Reshaping a minibinder against XapR

The target is the bacterial DNA-binding transcriptional activator XapR: MERVHRIDLKLLRYFLAVAEELHFGRAAARLNMSQPPLSIHVKELENQLGTPLFVRHSRSVALTHAGKILMEESRRLLFSANQAFAARGTDRTR

The starting design is a 66-residue helical minibinder: SAELQKRLRLIYGRALAEDDEVSEKSIAFVRRQLAALDPDDREARAELRRFLRIVEAKVEARRRAQ

Co-folded model of the target and the binder:
């Protein structure tokens, strides 16, 4: 319900970790978390979008076209957000 | 932040507009993003509305090919 109207930066960071590693296990290790919750969050994002972001085979993971576009745009956005540290205030930790 | 949310909505809309594998869920998603934009932000709304029309057309085209 509420996840339909708000897209968290955390979901985007999870997506990017998988997009960069092309491997859910390695991405989970990088994020210091277990694989099942990572996989669930990425699937949730795909379900919200109504399109897959990854092609998952038994031995490999690849980006879909939508996944490639999202990766490029997300990197740009997250880089811009990090550069704006001084304007962020003291709301919360990442 | 409101600016960050706006940029995220446009990024997702663009990704779907360029995707050939969009679905009825994709239409619903973009419509929700458009509804969540500041009604006075005419440029962002126009851009997301353009993405919505593209996604709708792709889904309709797939329906007709079936």
């Amino acid at each position: 319900m509420e996840r339909v109207h708000r897209i968290d930066l955390k979901l985007l960071r999870y997506f990017l970790a998988v997009a960069e590693e092309l491997h859910f296990g390695r991405a989970a290790a990088r994020l210091n978390m277990s694989q099942p919750p990572l996989s669930i969050h990425v699937k949730e994002l795909e379900n919200q979008l109504g399109t897959p972001l990854f092609v998952r085979h038994s031995r490999s993971v690849a980006l879909t076209h939508a996944g490639k576009i999202l990766m490029e745009e997300s990197r740009r956005l997250l880089f811009s957000a990090n550069q704006a540290f001084a304007a962020r205030g003291t709301d919360r930790t990442r | 932040s409101a600016e960050l949310q706006k940029r995220l909505r446009l990024i997702y809309g663009r990704a779907l507009a360029e995707d050939d594998e969009v679905s009825e869920k994709s239409i619903a998603f973009v419509r929700r993003q458009l509804a969540a934009l500041d009604p006075d932000d005419r440029e962002a709304r126009a851009e997301l509305r353009r993405f919505l029309r593209i996604v709708e057309a792709k889904v309709e085209a797939r329906r007709r090919a079936q």

The site on the target has a hydrophobic center made of Ile7, Leu12, Leu45, Leu49, Ile69, Leu70 and Leu77, with the Gly50–Thr51 loop on one side and charged Glu73 and Arg76 on another. The binder lays its first helix across this surface, while the following loop and second helix meet the target around Gln48 to Thr51. All structures and outcomes here are computed, and none has been confirmed by experiment. Each round alters the best design so far, called the incumbent.

Round 1 makes Tyr12Leu + Phe29Val. The binder's Tyr12 sits among target Ile7, Leu12, Leu45, Leu49 and Leu70, and its Phe29 rests on Ile7, Gln48 and Leu49. When introduced into this binder, the pair severely impairs predicted binding. No reliable pose emerges. Trading both rings for smaller side chains probably leaves the hydrophobic center poorly covered.

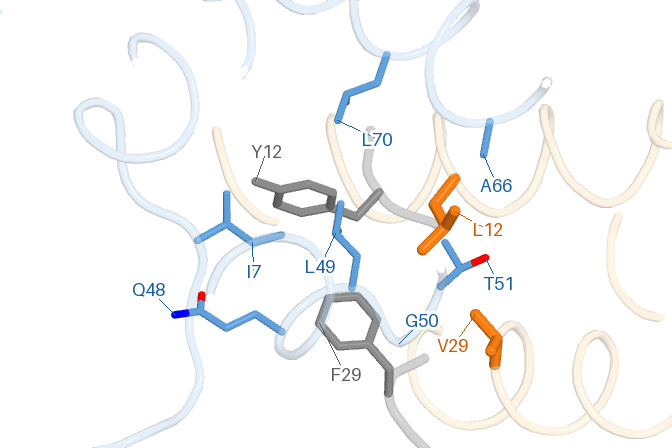
Tyr12Leu + Phe29Val near target Ile7, Gln48, Leu49 and Leu70, with old side chains gray, new ones orange and target residues blue. In every panel, a dashed line is a polar contact in that particular model; the discussion ignores those that don't recur across predictions.

Round 2 tries Tyr12Arg + Lys25Glu. Tyr12 occupies that same leucine-rich pocket, while Lys25, on the second helix, hydrogen-bonds to target Asn47 and leans on Gly50. This pair tends to make modelled binding far worse, and the binder cannot be placed with confidence. Burying a charge among leucines is a likely cost, though the charge reversal at position 25 may contribute.

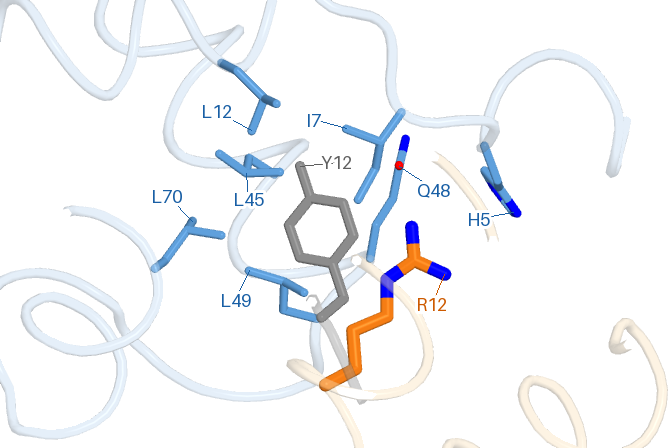
Tyr12Arg among target Ile7, Leu12, Leu45, Leu49 and Leu70.

Round 3 brings Ser23Thr + Phe51Tyr. The binder's loop residue Ser23 hydrogen-bonds to the backbone of target Gly50, and Phe51, on the third helix, has no lasting contact with the target. Here the takeaway is that predicted binding improves greatly, and both changes enter the incumbent. Thr23 keeps the hydrogen bond and Tyr51 stays off the interface. Elsewhere, binder Arg14 gains a salt bridge to target Glu73, Gln5 packs on Arg6, and Leu8 on Ile7. The binder may be settling into a better position, but neither change can be credited alone.

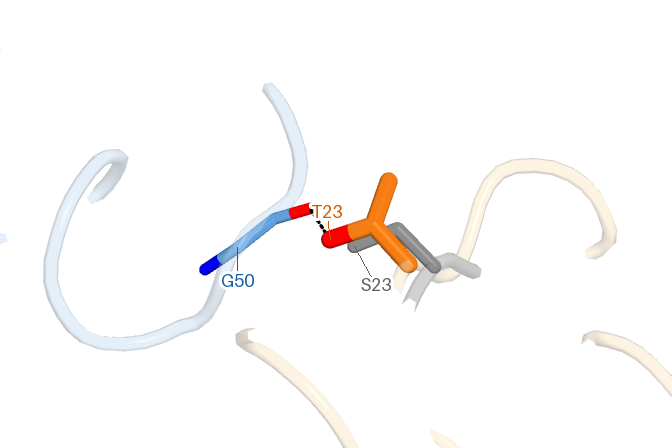
Ser23Thr beside target Gly50.

Round 4 tests Phe29Ala + Gln33Met on the second helix. Phe29 now lies against target Gln48 and Leu49, and Gln33 only grazes Ile7. Should the binder carry both, its affinity is expected to fall steeply. The pose becomes uncertain. Losing the ring is the more plausible cause, although Phe29 is not changed alone here or in round 1.

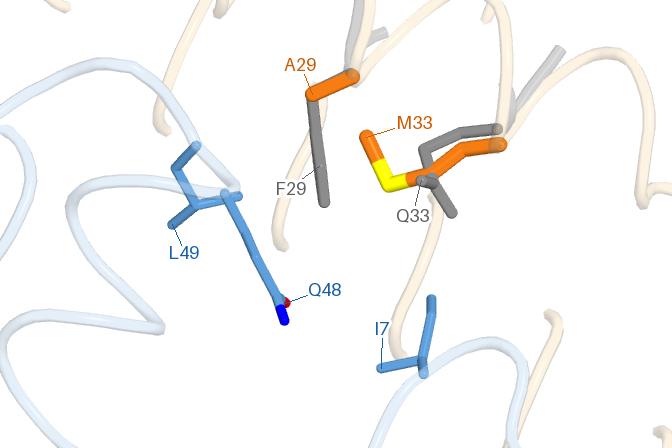
Phe29Ala + Gln33Met near target Ile7, Gln48 and Leu49.

Round 5 makes Leu16Phe, at a first-helix residue that packs on target Leu49 and Thr51. The variant is predicted to bind far worse and has no dependable pose. Phenylalanine is also hydrophobic, so shape is the likely problem: a broad, rigid ring may not fit where leucine does.

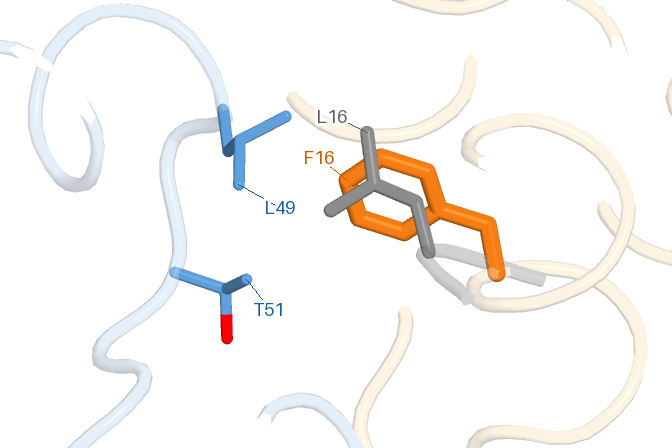
Leu16Phe next to target Leu49 and Thr51.

Round 6 introduces Val22Pro in the binder's loop, where valine just brushes target Thr51. The change is a gain for predicted binding and is carried forward. Pro22 makes no steady contact, and binder Ser26 loses its hydrogen bond to the Gly50 backbone, so contacts do not explain the gain. Proline restricts backbone motion and may hold the loop in a useful shape.

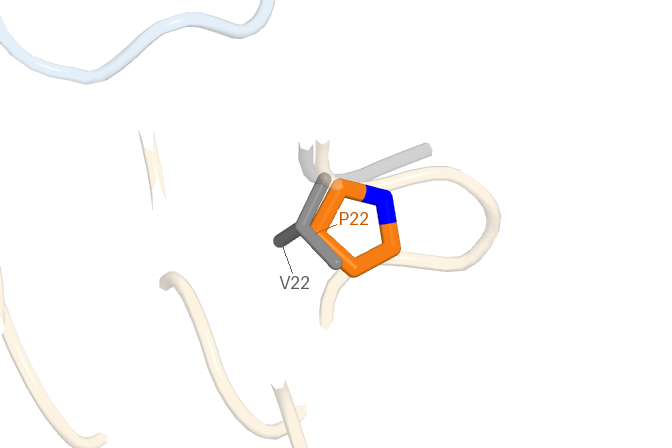
Val22Pro, with no target residue close enough to be drawn.

Round 7 takes Tyr12Leu alone, replacing the ring that touches target Ile7, Leu12, Leu45, Leu49 and Leu70. In this binder, the change sharply impairs modelled binding. The new leucine reaches Ile7, Leu49 and Leu70 but misses target Leu12 and Leu45. Binder Leu4 and Leu8 pick up some packing, while Gln5 loses its hydrogen bond to the Ile7 backbone. Leucine appears too short to fill the pocket.

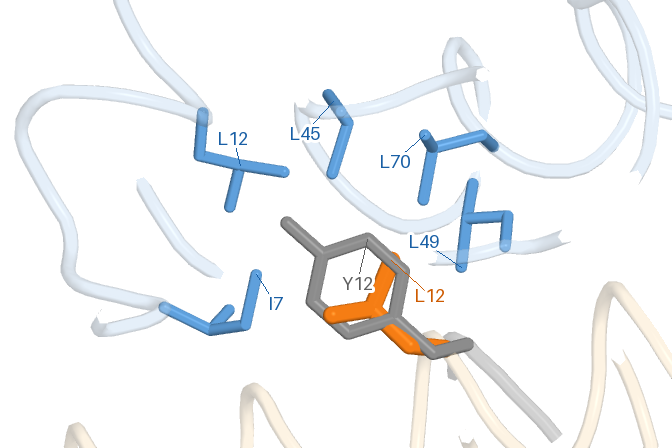
Tyr12Leu among target Ile7, Leu12, Leu45, Leu49 and Leu70.

Round 8 combines Leu16Lys + Arg32Ile. Leu16 packs on target Leu49 and Thr51, whereas Arg32 hardly reaches Gln48. The combination tends to worsen predicted binding greatly, leaving no trustworthy pose. A charge against Leu49 is the likelier culprit, though the two effects cannot be separated.

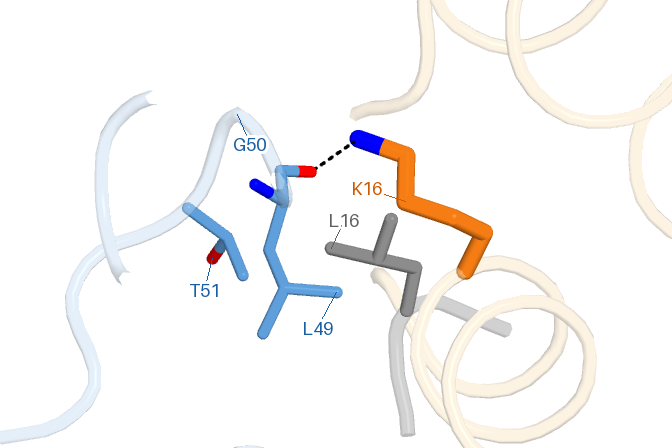
Leu16Lys near target Leu49, Gly50 and Thr51.

Round 9 makes Tyr12Phe, removing only the hydroxyl from the residue in the target's leucine-rich pocket. The takeaway is that computed binding holds steady, and the incumbent keeps tyrosine. Phe12 packs on target Ile7, Leu45, Leu49 and Leu70, though not Leu12. Set beside the leucine result, this suggests that the aromatic ring does the work and the hydroxyl adds little.

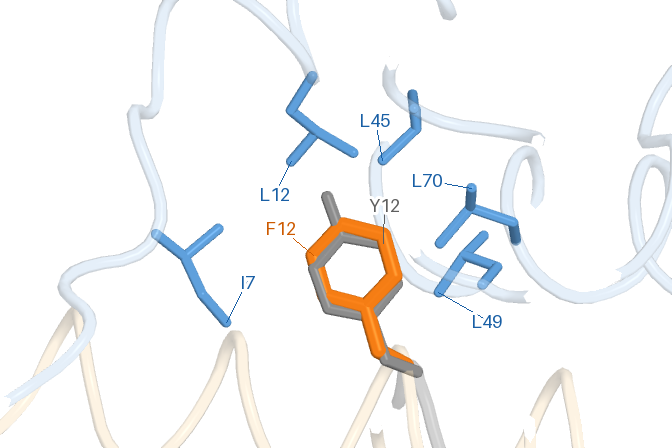
Tyr12Phe among target Ile7, Leu12, Leu45, Leu49 and Leu70.

Round 10 pairs Arg7Glu + Glu21Gln. Binder Arg7 lies on target Leu77, and the loop's Glu21 lightly touches Thr51. Should the binder carry these changes, its predicted affinity will fall. Both new residues keep the old contacts, which leaves the decline unexplained.

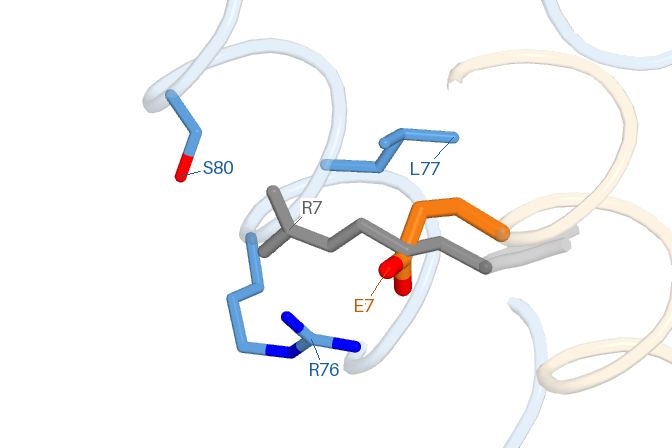
Arg7Glu near target Arg76, Leu77 and Ser80.

Round 11 tries Arg14Met. The binder's Arg14 forms a salt bridge with target Glu73 but also sits near the like charge of Arg76. The variant binds about as well in the prediction, and Arg14 stays. Methionine packs on Ile69 and Glu73. Added packing and relief from repulsion may offset the lost salt bridge.

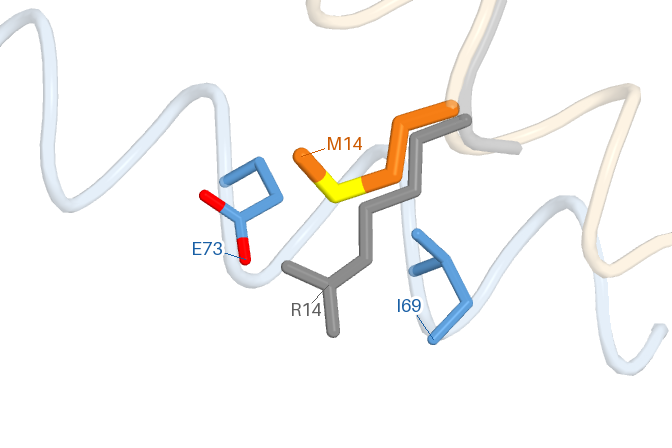
Arg14Met beside target Ile69 and Glu73.

Round 12 makes Arg7Met + Ile11Leu on the first helix. Arg7 contacts target Leu77, and Ile11 contacts Leu70 and Glu73. The pair is a large loss for predicted binding. The new residues touch the same partners, and binder Ser26 even regains its bond to Gly50, so contacts offer no explanation. Isoleucine's branching may fit better, or Arg7, also replaced in round 10, may matter.

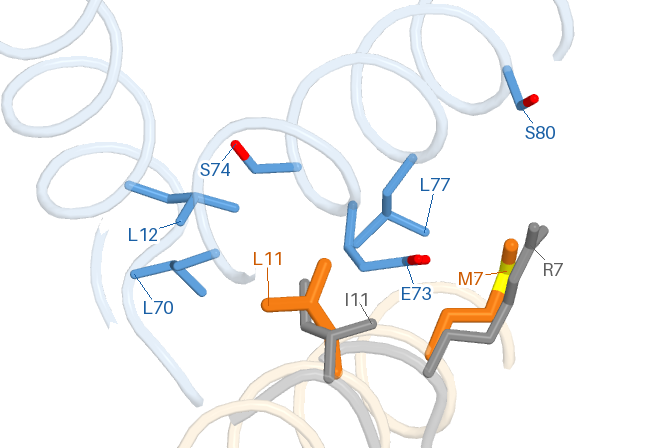
Arg7Met + Ile11Leu near target Leu70, Glu73, Leu77 and Ser80.

Round 13 tests Lys25Tyr, where lysine hydrogen-bonds to target Asn47 and packs on Gly50. When introduced here, it badly impairs predicted binding, and no convincing pose is found. This edge of the site may prefer a slender, flexible, positive side chain, which would also fit the glutamate result in round 2.

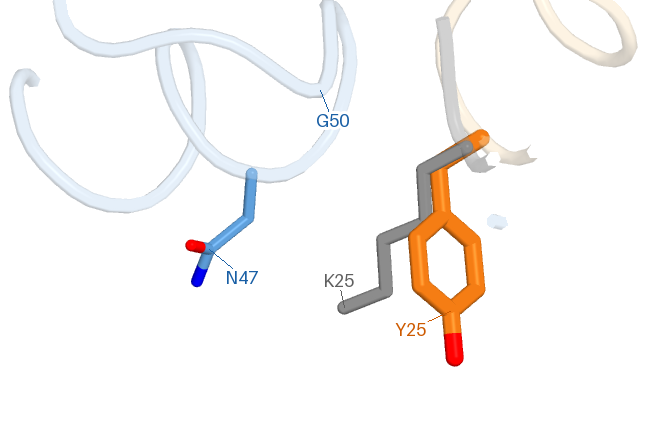
Lys25Tyr beside target Asn47 and Gly50.

Round 14 joins Leu16Phe + Asp19Thr. Leu16 rests on target Leu49 and Thr51, while the loop's Asp19 hydrogen-bonds to Thr51 and packs on it and Ala66. Together they tend to weaken modelled binding drastically, again without a settled pose. Leu16Phe does this alone, so the round says little about threonine at 19.

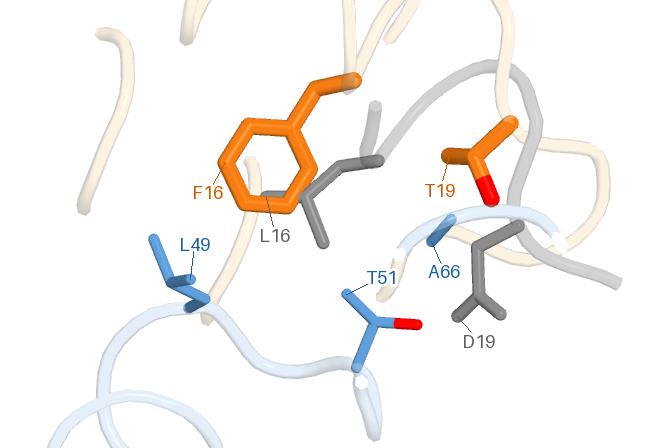
Leu16Phe + Asp19Thr near target Leu49, Thr51 and Ala66.

Round 15 makes Ala15Arg, at a small first-helix residue lying against target Ile69 and Leu70. The takeaway is that predicted binding deteriorates sharply. The binder's placement is uncertain, but the helices probably approach too closely here to admit a long, charged side chain.

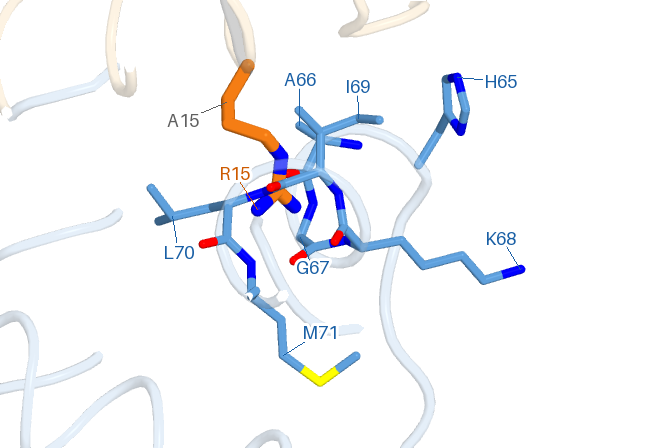
Ala15Arg laid onto the earlier design's pose, near target His65, Ala66, Ile69 and Leu70.

Round 16 brings Ser1Asp + Leu8Tyr. Ser1 makes no regular contact, and Leu8 packs on target Ile7, Leu9 and Leu77. With both changes, affinity is expected to fall. Tyr8 touches target Asp8, Leu9, Leu12 and Leu77, but binder Gln5 loses its hydrogen bond to the Ile7 backbone and Arg9 its packing on Ile7. The larger ring may push that target segment away, although Ser1Asp could play a part.

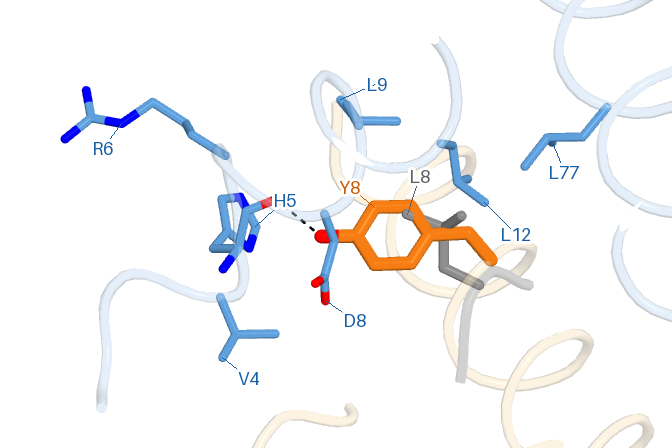
Leu8Tyr near target Asp8, Leu9, Leu12 and Leu77.

Round 17 tries Leu4Ile + Tyr12Leu. Leu4 packs on target Leu77, and Tyr12 fills the central pocket. This variant is predicted to bind far worse. Ile4 contacts target Leu9 instead, position 12 again misses target Leu12 and Leu45, and binder Lys25 loses its bond to Asn47. Tyr12Leu is enough to account for the loss, so the effect of Leu4Ile remains unclear.

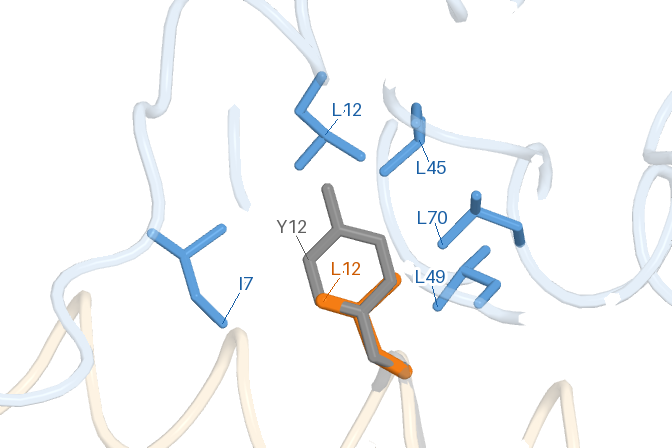
Tyr12Leu with target Ile7, Leu12, Leu45, Leu49 and Leu70.

Round 18 makes Leu4Asn + Gln5Tyr. Leu4 lies on target Leu77, while Gln5 packs on Ile7 and hydrogen-bonds to its backbone. The pair is a major loss for computed binding. Asn4 moves to target Leu9, and Tyr5 packs on Asp8 without the hydrogen bond. Giving up a hydrophobic contact and a polar anchor together probably loosens this end of the helix.

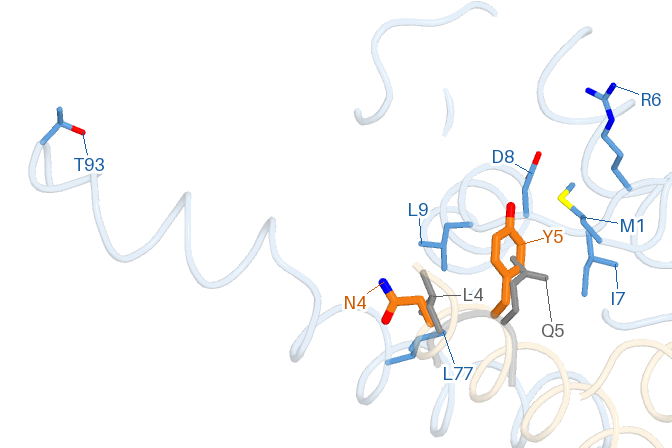
Leu4Asn + Gln5Tyr near target Ile7, Asp8, Leu9 and Leu77.

Round 19 tests Leu8Ala + Asp19Ser. Leu8 touches target Ile7, Leu9 and Leu77, and Asp19 bonds to Thr51 and packs on it and Ala66. When introduced into this binder, the pair improves predicted binding and becomes the incumbent. Ala8 touches only Ile7, and Ser19 keeps the Thr51 hydrogen bond. Binder Leu4 gains target Ala81, Glu21 gains a backbone hydrogen bond to Thr51, and Ser26 bonds to Gly50 again. Smaller side chains may let the binder sit closer, consistent with the Leu8Tyr round, though either change could be responsible.

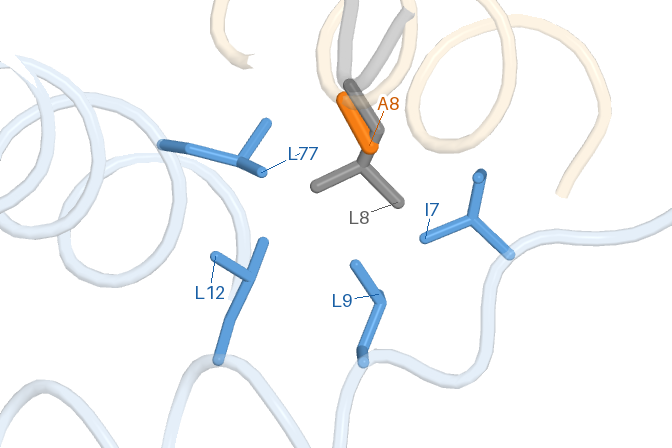
Leu8Ala near target Ile7, Leu9, Leu12 and Leu77.

The best design overall carries Leu8Ala + Asp19Ser + Val22Pro + Ser23Thr + Phe51Tyr. It has a confidently modelled interface and is predicted to bind far better than the start: SAELQKRARLIYGRALAESDEPTEKSIAFVRRQLAALDPDDREARAELRRYLRIVEAKVEARRRAQ

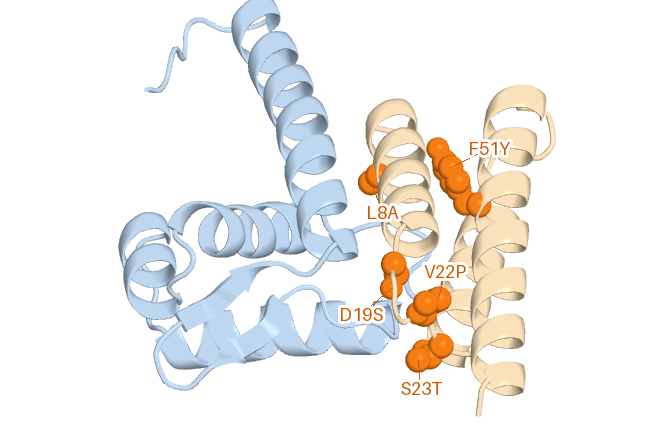
The whole final complex, with the target pale blue, the binder pale orange and side chains that differ from the start as orange spheres.

For this target, the predictions favor an aromatic ring at binder position 12, tyrosine or phenylalanine, filling the pocket around target Leu45, Leu49 and Leu70. Beside it they favor small Ala15 against target Ile69 and Leu70, Leu16 against Leu49 and Thr51, and Lys25 by Gly50. Paired changes suggest, less firmly, keeping binder Leu4, Gln5, Arg7, Ile11 and Phe29 and using a small residue at 8. Position 14 accepts either arginine or methionine.

Along the target's Gly50–Thr51 loop, the predictions favor compact hydrogen-bonding side chains such as binder Ser19, Thr23 and Ser26, supported by proline at 22. Tyr51 accompanies the largest predicted gain without any steady target contact. The changes to avoid are leucine at 12, arginine at 15 and aromatic rings at 16 or 25, and probably also charge at 12 or 16 and loss of the ring at 29.